Nanobody replacements at an interface with flavodoxin

The target is flavodoxin from an unclassified Vibrio.

Target sequence: MSFQDIVTEKKNQWLLSHVDVAYPTPESLAGKALYLKSQINVEYSQRTVQTKLTESKFIDDIYLVDFHRLTVMFAQLQASQWPNAEEQAVVLEFFAQISLSPDQPMYIGFKKGTPVICALLTAHNGDLLISDIATNCDDEEIKAQFADQLIEIVNSQYNCSSYTLALGQTSS

Starting nanobody sequence: QVQLVESGGGLVQVGGSLRLSCVVSGSIFSGSLIGWYRQAPGKRREMVADIINPRFIDYAGSVKGRFTISRDNAKKTSYLQMNNVKPEDTGVYYCRLYEYQSYWGQGTQVTVSS

A model of the two together, with the target as the first chain:
Amino acid sequence: MSFQDIVTEKKNQWLLSHVDVAYPTPESLAGKALYLKSQINVEYSQRTVQTKLTESKFIDDIYLVDFHRLTVMFAQLQASQWPNAEEQAVVLEFFAQISLSPDQPMYIGFKKGTPVICALLTAHNGDLLISDIATNCDDEEIKAQFADQLIEIVNSQYNCSSYTLALGQTSS
Amino acid sequence: QVQLVESGGGLVQVGGSLRLSCVVSGSIFSGSLIGWYRQAPGKRREMVADIINPRFIDYAGSVKGRFTISRDNAKKTSYLQMNNVKPEDTGVYYCRLYEYQSYWGQGTQVTVSS
């Protein structure tokens, strides 16, 4: 089983477990189903951790999601990746089920006080996956730039030379 | 253990109709995404249609207006109604259940003859 398979499995098991409960709402189950559909076309690439400073033109600040208000912002940004209001509502319900975990930190990038991008970080045996990148920006490179900035912030904790980047969330 | 069994395939004339069924066992089924894929000889398996519930249905452009996907949660079954079939609809049709991981059936052959 490859590193990519192991860390992706860990991420999916954690994320989906929040609706594998006795009485899930129909909305959260539909949101789960839409999320799983989006994962079919995800592409994985390995990236080298850079030693020089990287500065994104669009991202002023990056914060760990550690407060309720930030968890709502994370869920809203994730849901905005779906094209219509009905899909957004059920995906929002799904992501609203997430509880905070030190093994699955979530981050939000801000531009002039407004949340513009977010991602999920998953670690396994010192190896890192950055996944579920959601943005409201049109810049094709912003996701990779955000991932590089995020690694610069957190790598003292993990001390890795490379990380896996998951891109390509596809709408229904 | 989750199992999917397709049925209803066979020979059908151009312009005709055929109804495929996929029975799922070992899963709650309700609330999941279930879909139909097809594979023509020498080609990649492609999505045809999928459904979560009547509000969330998606079709490939090549079949929109001709095919209808549905599900019956009480029978844990998905149906694919194929109308006005064309030669390019020939292939093995597979159902796919999206849960923690994807589960596939063994497939049912559809052959469109002129």
């Amino acid at each position: 089983m490859s590193f990519q398979d192991i860390v992706t499995e860990k991420k999916n098991q954690w994320l989906l477990s929040h609706v594998d409960v006795a009485y899930p709402t129909p909305e959260s189950l539909a949101g789960k189903a839409l999320y799983l559909k989006s994962q079919i076309n995800v592409e994985y690439s390995q990236r080298t951790v850079q030693t020089k400073l990287t500065e994104s033109k669009f991202i002023d600040d990056i914060y760990l999601v550690d407060f309720h208000r930030l968890t709502v912002m994370f869920a809203q940004l994730q849901a905005s990746q779906w094209p219509n209001a009905e899909e957004q509502a059920v995906v929002l319900e799904f992501f609203a089920q997430i509880s905070l975990s030190p093994d699955q930190p979530m981050y939000i990038g801000f531009k002039k006080g407004t949340p513009v991008i977010c991602a999920l970080l998953t670690a396994h045996n010192g190896d890192l996956l950055i996944s579920d990148i959601a943005t409201n920006c049109d810049d094709e490179e912003i996701k990779a730039q955000f991932a590089d900035q995020l690694i610069e912030i957190v790598n003292s904790q993990y001390n890795c030379s490379s990380y896996t980047l998951a891109l390509g969330q596809t709408s229904s | 253990q989750v199992q999917l069994v397709e049925s209803g395939g066979g020979l059908v004339q151009v312009g005709g109709s055929l109804r495929l069924s996929c029975v799922v066992s070992g899963s709650i089924f309700s609330g999941s995404l279930i879909g139909w894929y097809r594979q023509a000889p020498g080609k990649r398996r492609e999505m045809v249609a999928d459904i979560i519930n009547p509000r969330f249905i998606d079709y490939a452009g090549s079949v929109k207006g001709r095919f209808t996907i549905s599900r019956d949660n009480a029978k844990k079954t998905s149906y694919l109604q194929m109308n006005n079939v064309k030669p390019e609809d020939t292939g093995v049709y597979y159902c796919r259940l999206y849960e923690y991981q994807s589960y596939w059936g063994q497939g049912t052959q559809v052959t469109v003859s002129s």

Every structure and outcome here reflects a computer prediction of the interface, not a laboratory measurement.

Does p.Leu33Trp + p.Arg55Gly + p.Asp58Glu, numbered sequentially along the nanobody, make it a better predicted binder? No, a far worse one than the starting design, which serves as the reference until something beats it. In the reference, binder Leu33 in CDR1 rests against target Lys37, while Arg55 and Asp58 in CDR2 form salt bridges with target Glu86 and Lys37, respectively. The variant cannot be placed reliably on the target. Glycine removes a charge partner and tryptophan may crowd the lysine, but their effects cannot be separated.

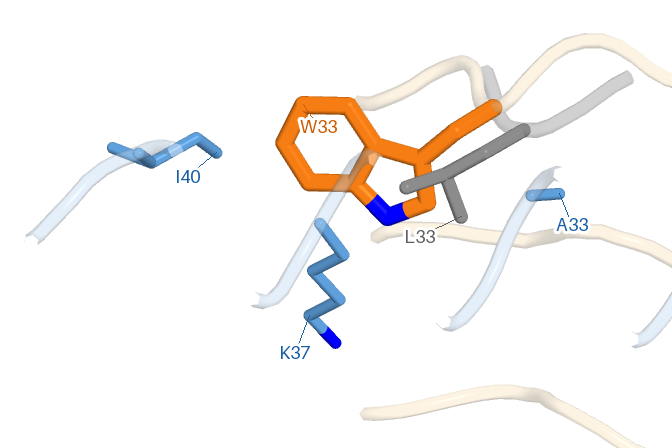
Binder p.Leu33Trp is shown with the old side chain in gray, the new one in orange, and target Ala33, Lys37 and Ile40 in blue. Throughout, dashed lines are the polar contacts of just the one model drawn; the text follows the consensus of the predictions, so the two can differ.

Is p.Asp50Thr + p.Phe56Leu + p.Arg96Tyr a gain-of-affinity combination? No, it sharply reduces predicted affinity. Binder Asp50 ordinarily pairs with target Lys37, Phe56 lies against target Ala30, Glu86, Glu87 and Val90, and Arg96 in CDR3 meets target Ile40. No dependable binding arrangement emerges for the variant. Neutral threonine cannot preserve the salt bridge, which is one plausible cause.

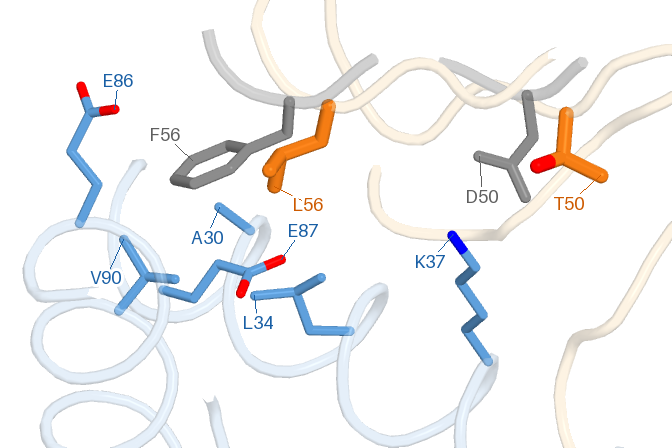
Binder p.Phe56Leu and p.Asp50Thr appear with target Ala30, Lys37, Glu86 and Val90.

How should p.Arg55Gln + p.Asp58Pro rank against the reference in predicted binding? Far below it. The binder gives up charges that pair with target Glu86 and Lys37, and its position becomes uncertain. Glutamine can form hydrogen bonds but offers no positive charge, and proline may also distort the CDR2 backbone.

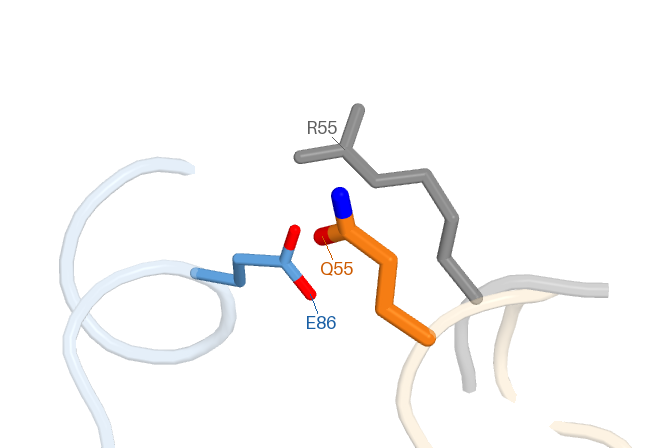
Binder p.Arg55Gln is overlaid on the reference pose beside target Glu86.

Judge p.Gly31Ile + p.Arg55Ser + p.Phe56Arg: does predicted binding drop? Yes, steeply, and no convincing complex forms. In the reference, binder Gly31 in CDR1 only grazes target Leu29, Ala30 and Ala33. Serine at binder position 55 forfeits the bridge to target Glu86, and moving arginine to position 56 evidently does not rescue the combination, perhaps because that site includes nonpolar target Ala30 and Val90.

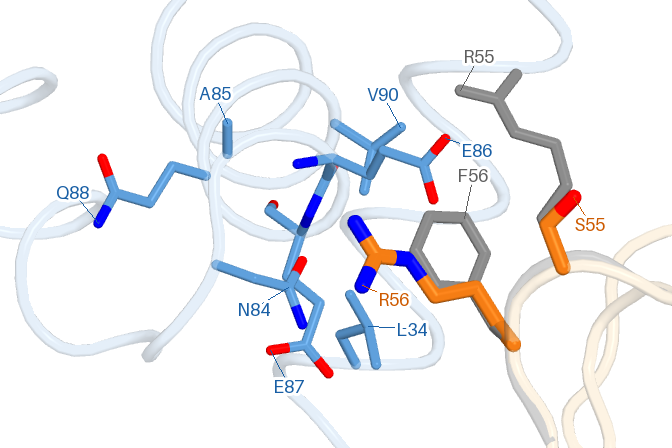
Binder p.Phe56Arg and p.Arg55Ser are overlaid on the reference pose near target Leu34, Glu86, Glu87 and Val90.

Would p.Gly31Ile + p.Phe56Arg + p.Tyr100Thr help or hurt the modelled interaction? Hurt, badly. This round keeps binder Arg55, yet the nanobody still finds no clear seat. Threonine may be too short to replace the packing of CDR3 Tyr100 against target Gln13 and Leu16, although the two replacements shared with the previous round are equally suspect.

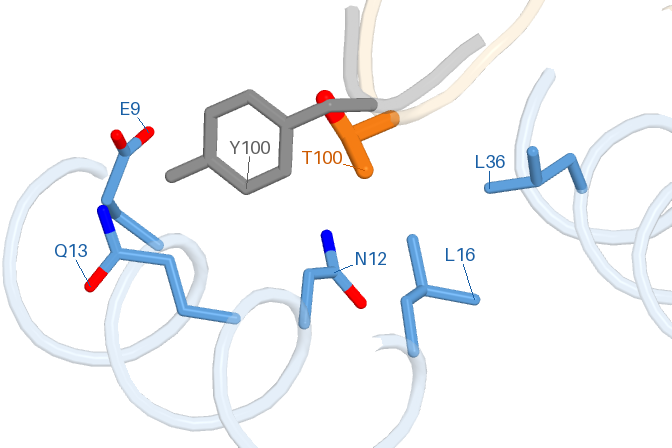
Binder p.Tyr100Thr is overlaid on the reference pose near target Gln13, Leu16 and Leu36.

Might p.Leu33Phe + p.Glu99Asp be expected to bind more poorly? Yes, much poorer binding is expected. Binder Leu33 lies against target Lys37, whereas Glu99 in CDR3 merely brushes target Leu36. The variant yields no trustworthy contacts to compare. An aromatic ring may fit poorly beside the lysine, as suspected for tryptophan, but neither is tested alone.

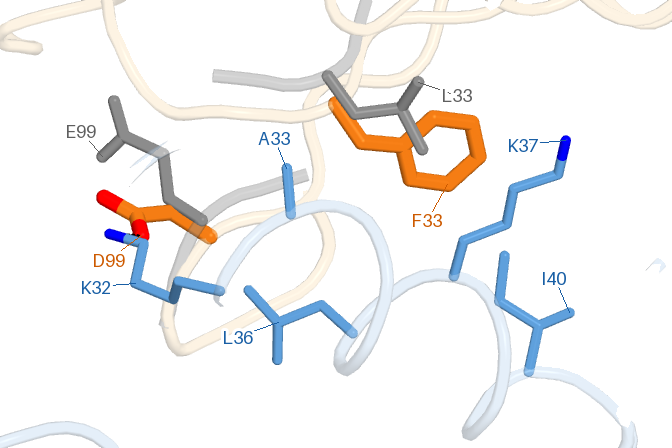
Binder p.Leu33Phe and p.Glu99Asp appear with target Lys32, Leu36, Lys37 and Ile40.

Does p.Asn53Met + p.Glu99Phe make a better predicted binder? No, a much worse one, with no settled orientation on the target. In the reference, binder Asn53 in CDR2 makes only glancing contact with target Ala30, as Glu99 does with target Leu36. Such slight contacts do not explain so large a loss.

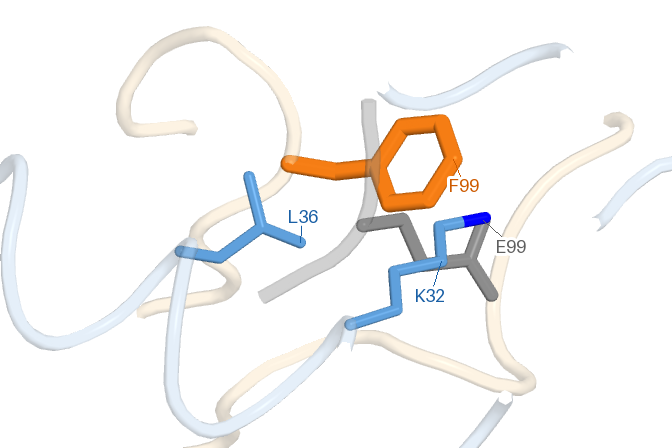
Binder p.Glu99Phe appears with target Lys32 and Leu36.

Is p.Asp50Gln + p.Arg55Tyr a gain-of-affinity pair? No, predicted affinity falls greatly. These binder positions normally supply salt bridges to target Lys37 and Glu86, and both new side chains are neutral. The variant has no reliable placement, consistent with those charge pairs helping to orient CDR2.

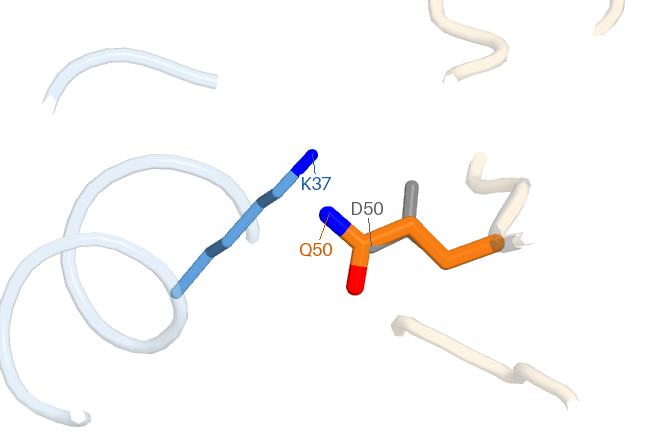
Binder p.Asp50Gln is overlaid on the reference pose beside target Lys37.

How should p.Gly31Glu + p.Phe56Leu rank against the reference in predicted binding? Above it. Where glycine hardly reaches the target, binder Glu31 now presses against target Leu29, presumably using the hydrocarbon part of its side chain. Binder Leu56 loses phenylalanine's contact with target Ala30 but keeps Glu86, Glu87 and Val90. Neither replacement can take sole credit, though leucine's presence here suggests that its earlier failure involves its companions. Both replacements carry forward into the new reference.

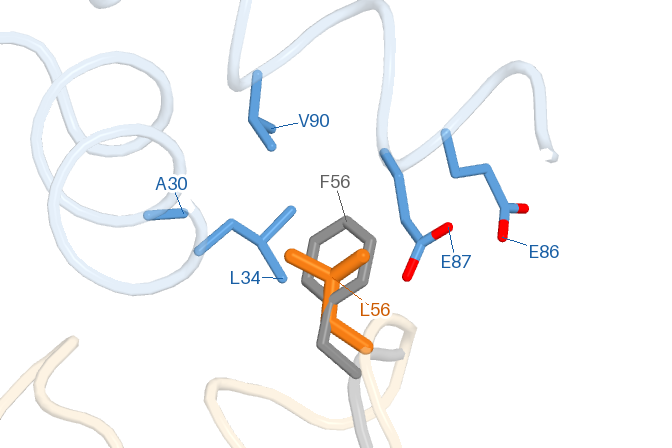
Binder p.Phe56Leu appears with target Ala30, Leu34, Glu86, Glu87 and Val90.

Judge p.Glu31Leu + p.Arg55Ser + p.Leu56Arg: does predicted binding drop? Yes, it drops a long way. In the reference, binder Glu31 meets target Leu29, Arg55 both touches and pairs with target Glu86, and Leu56 covers the patch around target Val90. The variant's position is unresolved. As before, losing the bridge while putting a charge on a partly nonpolar surface may be responsible.

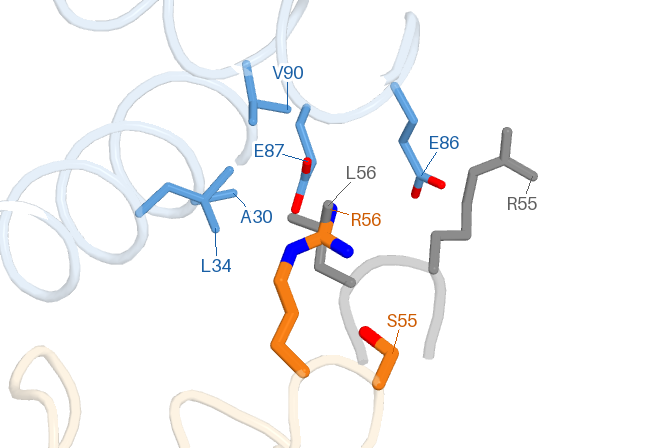
Binder p.Leu56Arg and p.Arg55Ser appear with target Leu34, Glu86, Glu87 and Val90.

Would p.Glu31Trp + p.Leu56Trp + p.Glu99Leu help or hurt the modelled interaction? Hurt, severely, leaving no credible bound arrangement. Bulky rings replace the binder side chains that meet target Leu29 and the Glu86, Glu87 and Val90 patch, while a charge disappears near target Leu36. Crowding is a reasonable guess, but it cannot be assigned to one position.

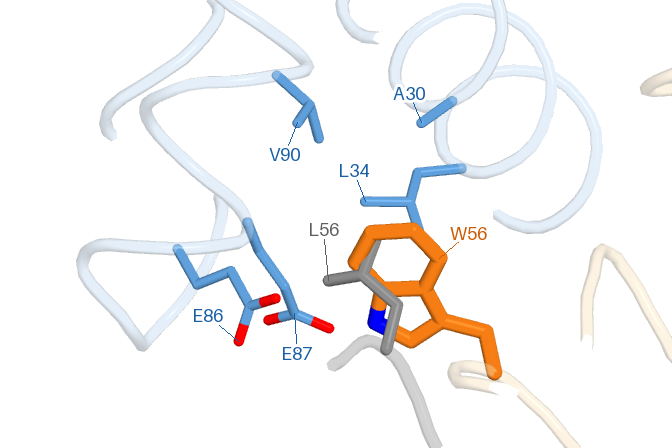
Binder p.Leu56Trp appears with target Ala30, Leu34, Glu86, Glu87 and Val90.

Might p.Leu56Ile + p.Arg96His + p.Tyr98Arg be expected to bind more poorly? No; it is predicted to bind better. Binder Ile56 trades target Glu87 for nonpolar Leu34 while keeping Glu86 and Val90, a plausible match for its branched hydrocarbon. In CDR3, Arg98 retains tyrosine's contact with target Ile40, adds packing against target Leu36 and forms a hydrogen bond to that residue's backbone. Binder His96 only skims target Ile40, as Arg96 does by this stage. Their contributions are not separated, and all three replacements enter the new reference.

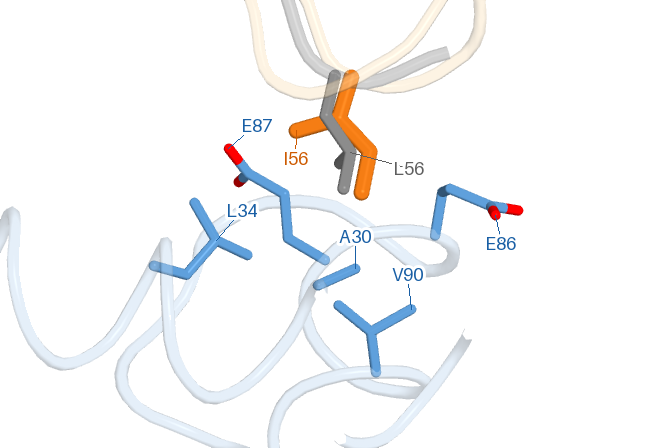
Binder p.Leu56Ile appears with target Leu34, Glu86, Glu87 and Val90.

Does p.Asp50Glu + p.Ile56Phe + p.Tyr100Trp make a better predicted binder? No, a worse one. Binder Glu50 keeps the salt bridge to target Lys37 but loses aspartate's packing there. Phe56 exchanges target Leu34 for Glu87, and Trp100 leaves target Leu16 for a faint contact with Leu36. The loss may therefore reflect poorer packing even though the charge pair survives.

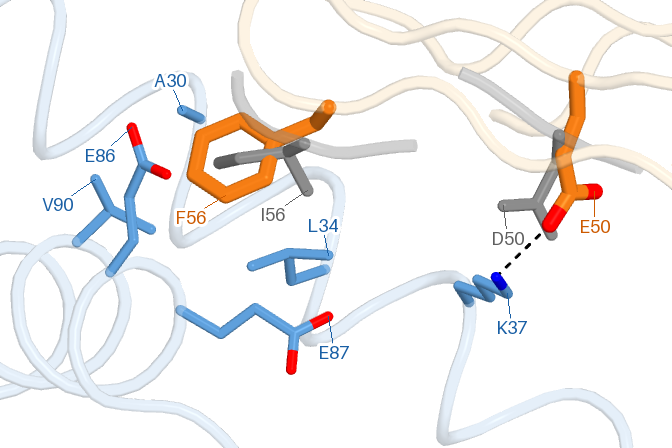
Binder p.Ile56Phe and p.Asp50Glu appear with target Leu34, Lys37, Glu87 and Val90.

Is p.Asp58Glu + p.Arg98Ser a gain-of-affinity pair? No, it greatly reduces predicted affinity. Binder Glu58 still bridges to target Lys37, but Ser98 makes no lasting contact, giving up arginine's backbone hydrogen bond and its packing against target Leu36 and Ile40. Serine's short reach is the likelier explanation, although a cost from the longer acid cannot be excluded.

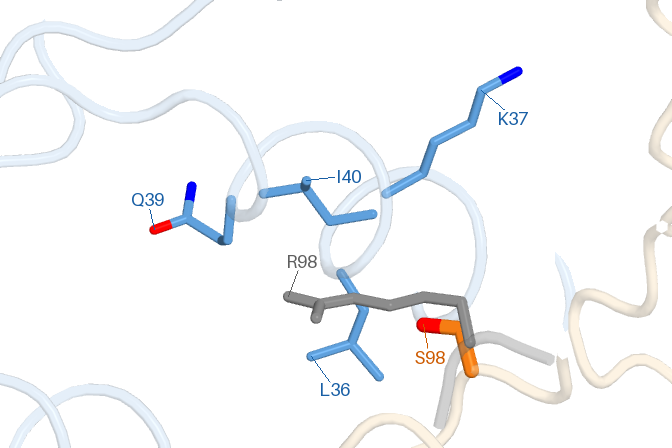
Binder p.Arg98Ser appears with target Leu36, Lys37, Gln39 and Ile40.

How should p.Asp50Glu + p.Ile56Tyr + p.Glu99Val rank against the reference in predicted binding? Far below it, with no well-defined complex. The reference fits binder Asp50 against target Lys37 and Ile56 against target Leu34, Glu86 and Val90. A longer acid and a large ring with a polar tip may disturb both fits. The marginal contact of binder Glu99 with target Leu36 says little about valine's part.

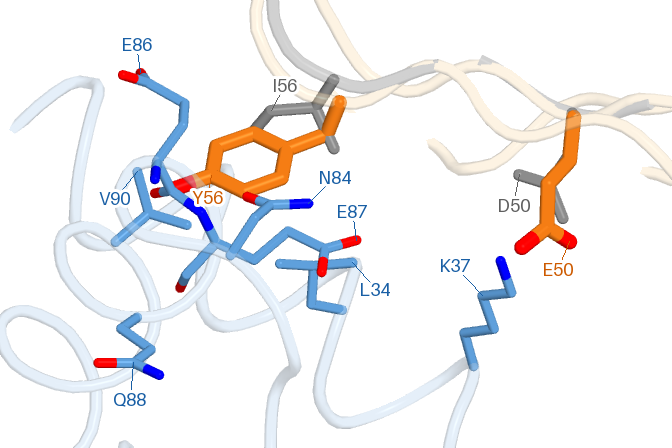
Binder p.Ile56Tyr and p.Asp50Glu are overlaid on the reference pose near target Leu34, Lys37, Glu86 and Val90.

Judge p.Asp50Phe + p.Ile56Tyr + p.Glu99Asn: does predicted binding drop? Yes, heavily, and again the nanobody cannot be located with confidence. Phenylalanine cannot reproduce binder Asp50's salt bridge to target Lys37, and tyrosine may be too large for the site beside target Leu34 and Val90. Asparagine also removes the charge near target Leu36, with an unknown share in the result.

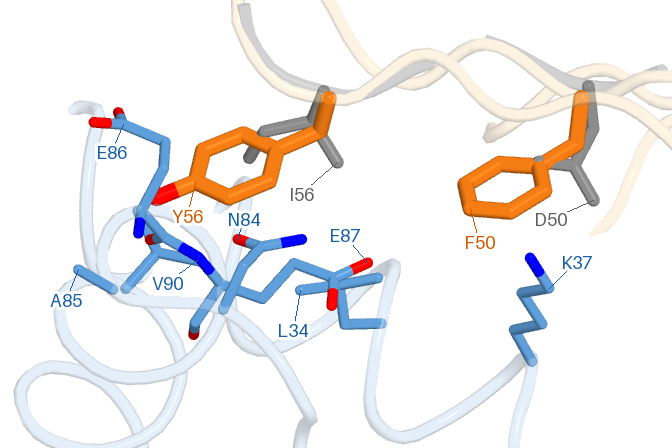
Binder p.Ile56Tyr and p.Asp50Phe are overlaid on the reference pose near target Leu34, Lys37, Glu86 and Val90.

The best design overall comes from round twelve and differs from the start by p.Gly31Glu + p.Phe56Ile + p.Arg96His + p.Tyr98Arg. It is predicted to bind far better than the starting nanobody, with moderate confidence in its modelled interface.

Final nanobody sequence: QVQLVESGGGLVQVGGSLRLSCVVSGSIFSESLIGWYRQAPGKRREMVADIINPRIIDYAGSVKGRFTISRDNAKKTSYLQMNNVKPEDTGVYYCHLREYQSYWGQGTQVTVSS

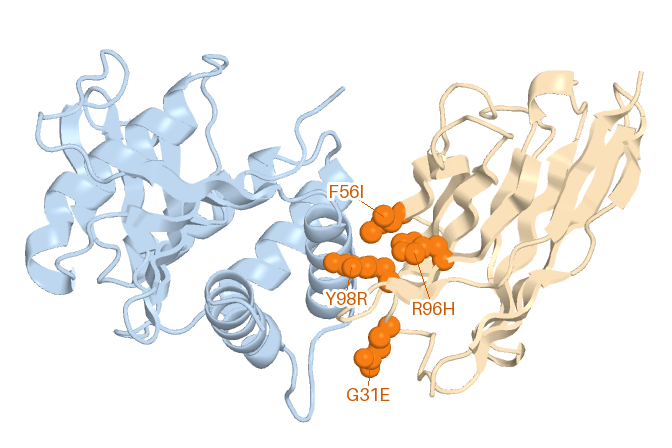
The whole final complex shows the target in pale blue and the binder in pale orange, with side chains that differ from the start as orange spheres.

On this largely helical surface, the predictions favor a binder that combines charge pairing with close packing. Binder Asp50 and Asp58 offer short acidic side chains to target Lys37, and Arg55 offers a positive charge to target Glu86. Medium-sized aliphatic residues surround these pairs: binder Leu33 against target Lys37, Ile52 against target Ala30, Ala33 and Leu34, and Ile56 against target Leu34, Glu86 and Val90. Elsewhere, the favored design has Glu31 reaching target Leu29, Tyr100 against target Leu16, and a long hydrogen-bond donor, Arg98, lying along target Leu36 and Ile40.

The predictions disfavor combinations that remove the charges at binder positions 50, 55 or 58, lengthen those acids, put an aromatic ring at 33, place a large hydrophobic residue at 31, introduce arginine, tyrosine or tryptophan at 56, or shorten 98 to serine. Every variant that replaces binder Glu99 or Tyr100 also loses, although Glu99 has little direct contact. Because every round changes several residues, these preferences are firmer for the combinations than for any single replacement.